# Fitting a helical minibinder to nitrogen regulatory protein P-II

A phenylalanine stands out on the surface of nitrogen regulatory protein P-II, its ring set among charged side chains and near two prolines. That surface is our target, and our binder is a helical miniprotein of 67 residues.

The target sequence: MKIVMAVIKPFKLEEVRDALTAVGVHGLTVTEVKGYGRQKGHTEIYRGAEYAVSFLPKIKLEIAVADADVTRAIEAICTAARTGQIGDGKIFVSDIEHAVRIRTGETDDAAI

The starting binder: GYEEFRRRILERAKTVQELVDYAVERFGPDSPLARFARRRAETSDDSREAREYLADVLYEYEEDLAQ

Co-folded model of the target and the binder:
Amino acid sequence: MKIVMAVIKPFKLEEVRDALTAVGVHGLTVTEVKGYGRQKGHTEIYRGAEYAVSFLPKIKLEIAVADADVTRAIEAICTAARTGQIGDGKIFVSDIEHAVRIRTGETDDAAI
Amino acid sequence: GYEEFRRRILERAKTVQELVDYAVERFGPDSPLARFARRRAETSDDSREAREYLADVLYEYEEDLAQ
Repeated sequence: MKIVMAVIKPFKLEEVRDALTAVGVHGLTVTEVKGYGRQKGHTEIYRGAEYAVSFLPKIKLEIAVADADVTRAIEAICTAARTGQIGDGKIFVSDIEHAVRIRTGETDDAAI
Repeated sequence: GYEEFRRRILERAKTVQELVDYAVERFGPDSPLARFARRRAETSDDSREAREYLADVLYEYEEDLAQ
């Protein structure tokens, strides 16, 4: 069991959700976050102008998937989220030790 | 730049719905930005923070298209 965490451009959310649905991933959580990013093509420092652009809104997605589905989930997210521009984001994958569906008490693979 | 864009759009749009309307008119109702803005507006208030968030998303989208 893995948590797949992706930080993406906010306007890619619907496309990523659609792509994940298409590969059988239906449950996801969404968090609005700020990401630090290098300013596109501007000079290094000018009285805080660089700082004003350096924290941009991003979307953090979290999905729980079986180990067998991790590669397919990553590929779906990458393809849907990619613009080719700075700030496309990153994906991190972590192990899940234990999962419980609150409504039913189902555990682990049955809970995700 | 960024600060000039943000100031201009926030003076022009006093509500989240006005920001949604801007995105729809400029980029089309089915554009990625318009879809995102409408979805977010369903649960948003009209606070300065909410409008600033959308203005920042708008800026990034416009910058990506200006390539």

Every structure and outcome here is a computational prediction, and none comes from an assay. In each trial, a script makes substitutions in the best design so far, which we call the incumbent.

## Around the target's Phe11 and Pro57

We begin with Y2Q/P32G. The binder's Tyr2 lies against target Ala52 and Val53, and its Pro32, in helix 3, against that phenylalanine, Phe11. Predicted binding holds, and the incumbent stays. Gln2 only grazes target His42 and Gly32 grazes Phe11, but binder Leu33 now meets the ring, perhaps compensating.

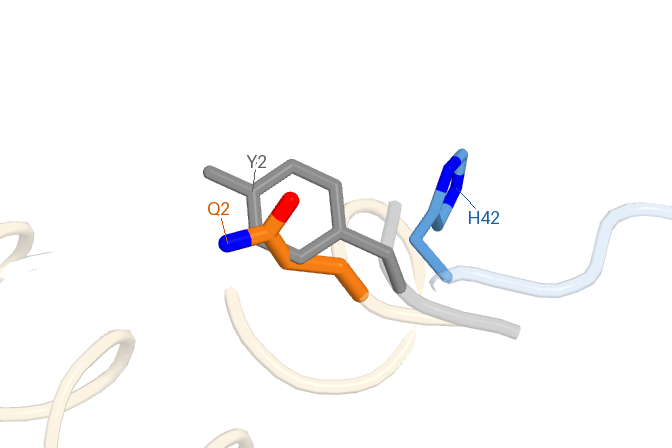
Y2Q near target His42, with the old binder laid onto the new pose, the old side chain gray, the new one orange and the target blue. Here and below, any dashes link polar atoms that lie close in one sampled model; the text follows the consensus of the predictions, so the two can differ.

Next comes R35H/Y53W. Arg35 touches target Glu14 and forms a salt bridge with Asp18, while Tyr53, in helix 4, covers target Glu32 and Pro57. With these in place, the binder is predicted to bind about as well, so we keep the incumbent. The pose is too uncertain to explain why.

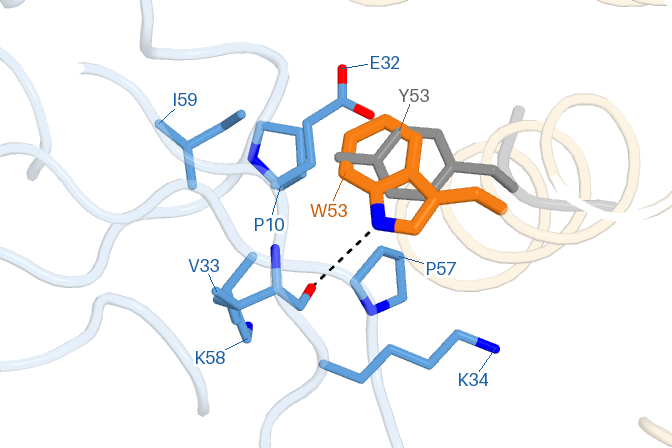
Y53W beside target Glu32, Lys34 and Pro57.

P32D/Y61E makes acids of two residues that touch target Phe11. For this variant, predicted binding is essentially unchanged, and neither is kept. Both still reach the ring, with Asp32 pairing with target Lys12 and Glu61 with Lys9. Repulsion between Asp32 and target Glu15 may offset those gains.

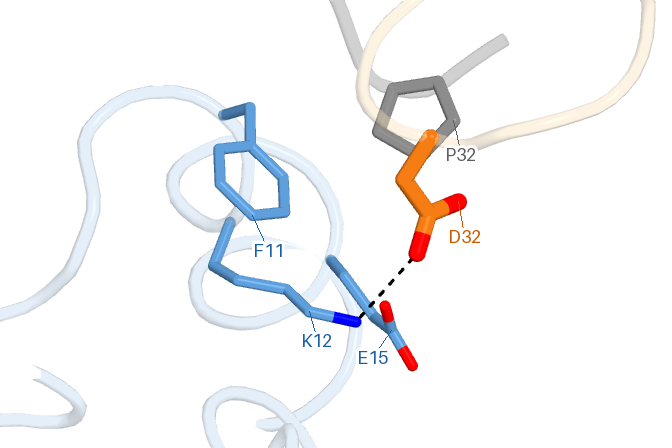
P32D among target Phe11, Lys12 and Glu15.

P32Y/Y61A changes the same two neighbours of Phe11. Computed binding worsens, and no reliable pose emerges. Crowding at binder position 32 or the missing ring at 61 could be responsible.

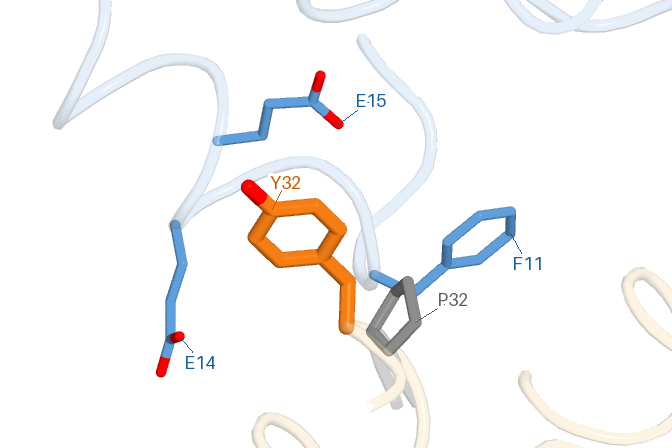
P32Y near target Phe11, Glu14 and Glu15.

Now take R40K/Y53F. Binder Arg40 forms a salt bridge with target Glu32, and Tyr53 rests on Glu32 and Pro57. With this pair, the binder is predicted to bind better, and it becomes the incumbent. Both new residues keep those partners, and binder Arg39 settles against target Glu14. Such similar contacts leave the gain largely unexplained.

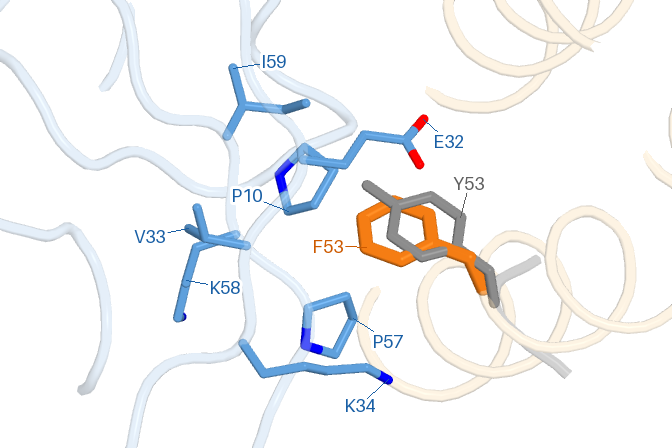
Y53F beside target Glu32, Lys34 and Pro57.

## Helices 3 and 4 and their charged partners

In E3G/F53V, Glu3 has no lasting target contact, whereas Phe53 covers target Glu32 and Pro57. For this variant, predicted binding deteriorates. The valine reaches only Pro57, and binder Phe36 loses target Leu13. Valine may be too short to span this patch.

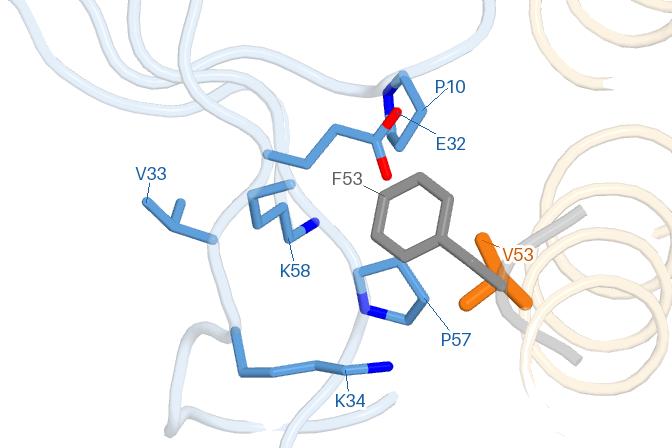
F53V near target Glu32 and Pro57.

E3T/D64L replaces that free glutamate along with Asp64, which pairs with target Lys9 and touches Phe11 and Gln85. Modelled binding worsens. Leu64 touches all three but cannot form a salt bridge. The pose also shifts, parting binder Arg35 from target Glu14 and Asp18, which may add to the cost.

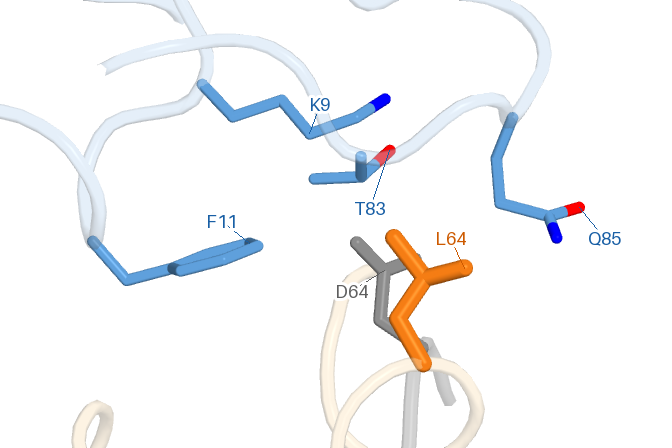
D64L among target Lys9, Phe11 and Gln85.

R35N/Y61L exchanges the arginine at target Glu14 and Asp18 and the tyrosine at target Phe11. With both in place, the binder is expected to bind far worse. There is no trustworthy pose, though giving up a salt bridge and an aromatic contact together is a plausible cause.

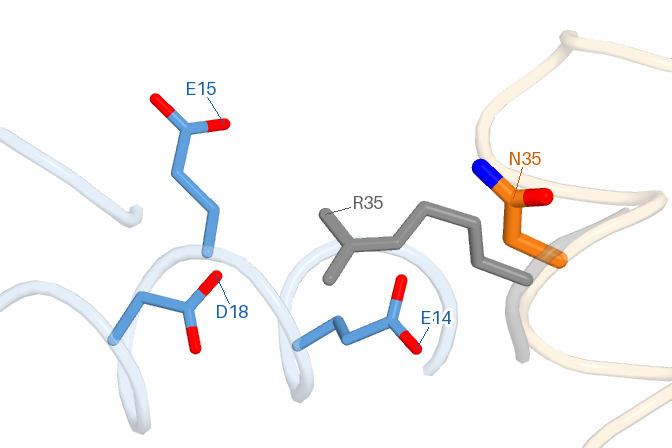
R35N near target Glu14, Glu15 and Asp18.

Consider F53Y/E60Y. Phe53 sits on target Glu32 and Pro57, and Glu60 bridges target Lys9 and Lys58. For this variant, computed binding deteriorates. Tyr53 hydrogen-bonds to the Lys58 backbone, and Tyr60 lies on target Leu56 and Pro57. But the lysine bridges go, and a shifted pose again detaches binder Arg35, probably outweighing those gains.

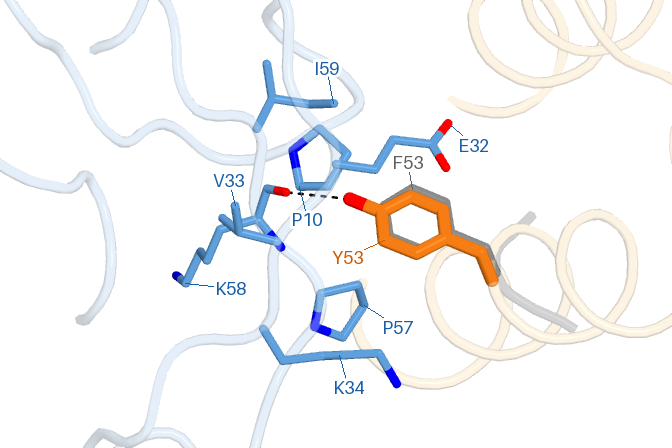
F53Y beside target Glu32, Lys34, Pro57 and Lys58.

R35M/D64E alters the partners of target Asp18 and Lys9, respectively. Predicted binding weakens. Glu64 keeps the aspartate's contacts, whereas Met35 finds no steady partner and binder Phe36 leaves target Phe11. That points to the lost arginine, without isolating it.

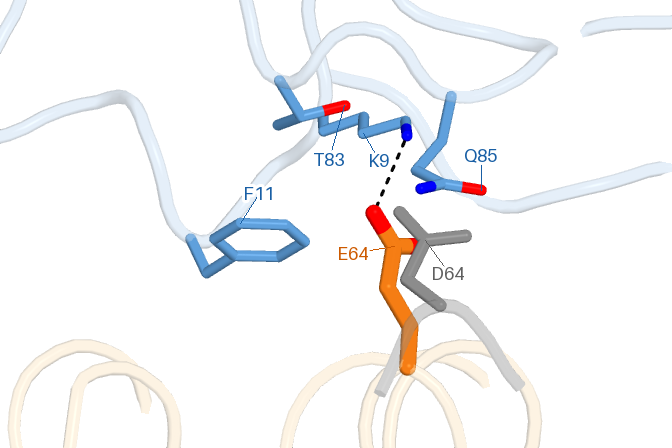
D64E among target Lys9, Phe11 and Gln85.

## The two ends of the binder

E3L/P32G changes the unengaged Glu3 in helix 1 and the proline on target Phe11. With these in place, the binder is predicted to bind better, and both carry forward. Leu3 nestles against target Glu44, Tyr46, Tyr51 and Val53, and both it and binder Tyr2 make backbone hydrogen bonds with Glu44. Gly32 merely brushes Phe11. The likelier contributor is leucine, whose hydrocarbon suits this largely nonpolar patch, where an acid could be repelled by Glu44.

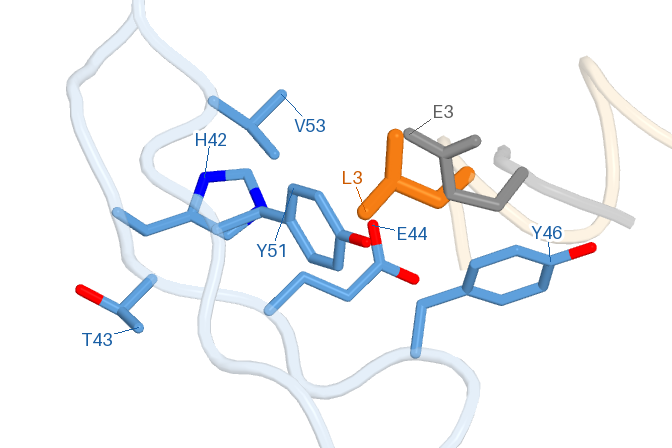
E3L among target Glu44, Tyr46, Tyr51 and Val53.

In L33I/D64Y, Leu33 skims target Phe11, while Asp64 still pairs with Lys9 and touches Phe11 and Gln85. For this variant, modelled binding improves, giving us a new incumbent. Ile33 remains marginal. Tyr64 gives up the salt bridge but spreads across target Phe11, Thr83 and Gln85, with a backbone hydrogen bond to Gln85. That broader contact may more than repay the lost charge.

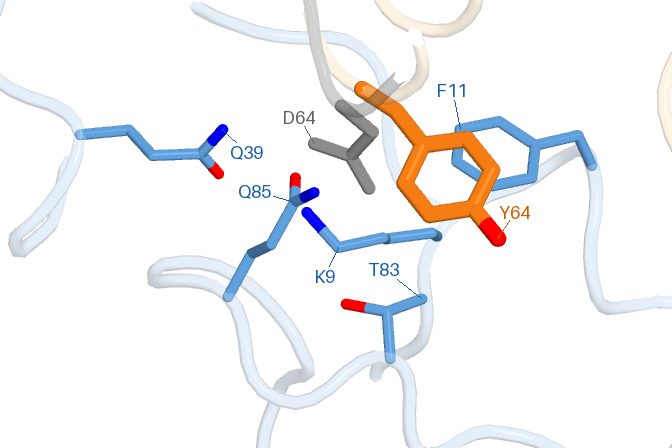
D64Y beside target Phe11, Thr83 and Gln85.

## Across the target's strands

K40A/F53V replaces the binder lysine paired with target Glu32 and the ring lying over Glu32, Lys34 and Pro57. Predicted binding worsens sharply, and the binder cannot be placed reliably. Shortening both side chains presumably removes much of its grip on these strands.

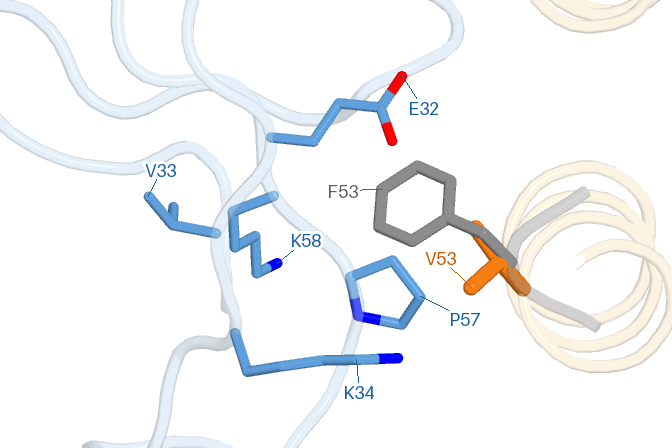
F53V near target Glu32, Lys34 and Pro57.

R51L/F53Y changes that same ring and Arg51, which has no regular target partner. With this pair, the binder is expected to bind much the same, and the incumbent stands. Tyr53 hydrogen-bonds to the backbone of target Lys58, while binder Asp56 loses its salt bridge to target Lys34, possibly an even trade.

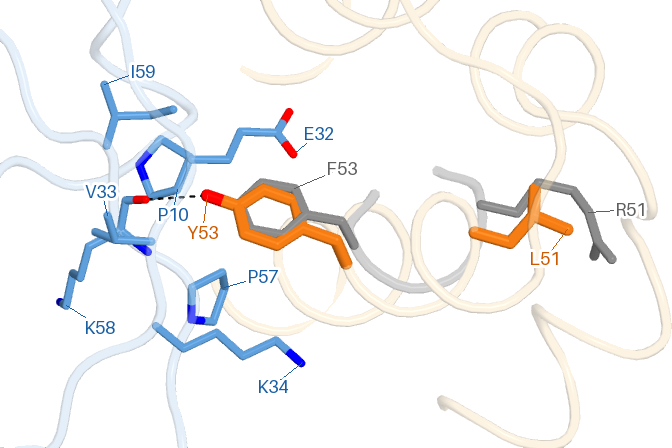
F53Y and R51L, with target Glu32, Pro57 and Lys58.

In L58I/E60Q, Leu58 makes no steady contact, and Glu60 by now leans on target Leu56 and Pro57. For this variant, predicted binding stays level, so neither is adopted. Gln60 touches target Phe11 and hydrogen-bonds to the Pro57 backbone, suggesting that the charge is dispensable in this design.

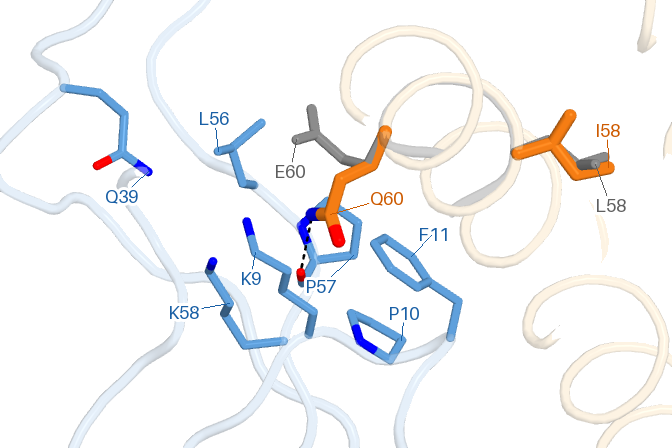
E60Q and L58I, with target Phe11, Leu56 and Pro57.

## The target's Tyr46 and its helix

E4T/R35H replaces Glu4, which touches target Tyr46, and the arginine at target Glu14 and Asp18. Computed binding worsens. His35 keeps Glu14 but not the salt bridge, as fits a shorter, mostly neutral side chain. Binder Thr4, Leu3 and Arg7 all lack contact with Tyr46, so either substitution could be responsible.

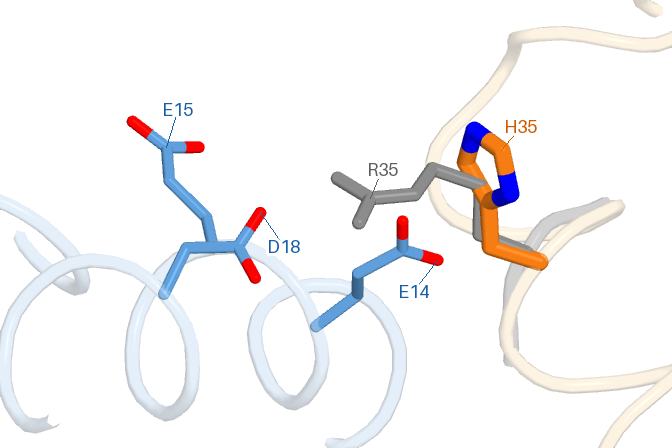
R35H near target Glu14, Glu15 and Asp18.

In R7S/I33E, Arg7 lies along target Tyr46 and hydrogen-bonds to it, close to target Arg47, while Ile33 skims Phe11. With these in place, the binder is predicted to bind far worse. Ser7 loses touch with the target, Glu33 meets Phe11, and binder Tyr64 loses its hydrogen bond. Releasing Tyr46 and pressing a charge against a nonpolar ring may both hurt.

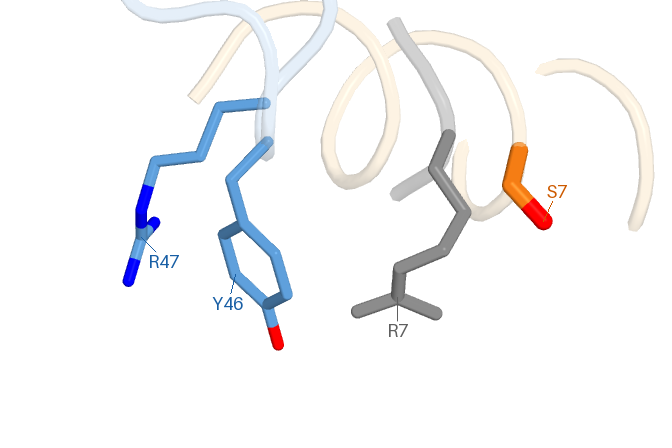
R7S near target Tyr46 and Arg47.

## The whole interface

The best design carries E3L/P32G/L33I/R40K/Y53F/D64Y. It is predicted to bind far better than the start, and its interface is modelled with confidence.

Its sequence: GYLEFRRRILERAKTVQELVDYAVERFGPDSGIARFARRKAETSDDSREAREFLADVLYEYEEYLAQ

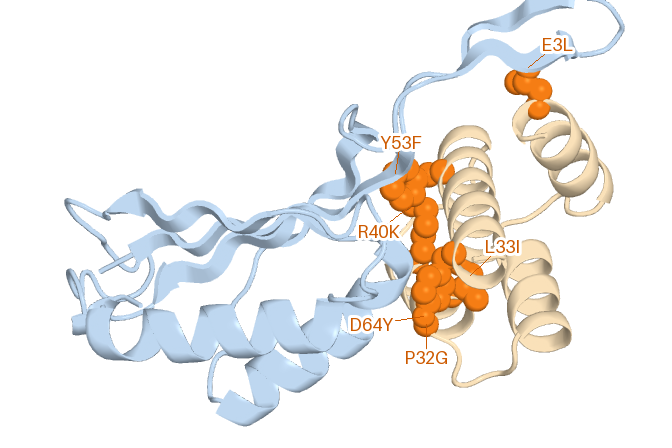
The final complex, with the target pale blue, the binder pale orange and the side chains that differ from the start as orange spheres.

So what does this target want? Our substitutions come in pairs, so each single preference is an inference. The predictions favor a nonpolar centre, with binder Phe36 on target Pro10, Leu13 and Ile59, and binder Val57 on the two prolines, though neither position is varied. They favor an aromatic ring at binder position 53 over target Pro57, and tyrosines at 61 and 64 around target Phe11.

In helix 1, they favor leucine at position 3, with Glu4 and Arg7 beside it on target Tyr46. Along helix 3, they favor positive charges, with Arg35, Arg39 and Lys40 facing target Asp18, Glu14 and Glu32. Position 60 accepts glutamate or glutamine.

The changes to avoid are those seen in designs with weaker predicted binding: valine at binder position 53, tyrosine at 60, alanine or leucine at 61, leucine or glutamate at 64, and serine at 7 together with an acid at 33. Replacing Arg35 is also usually unfavorable, the one exception being a histidine variant whose pose is uncertain.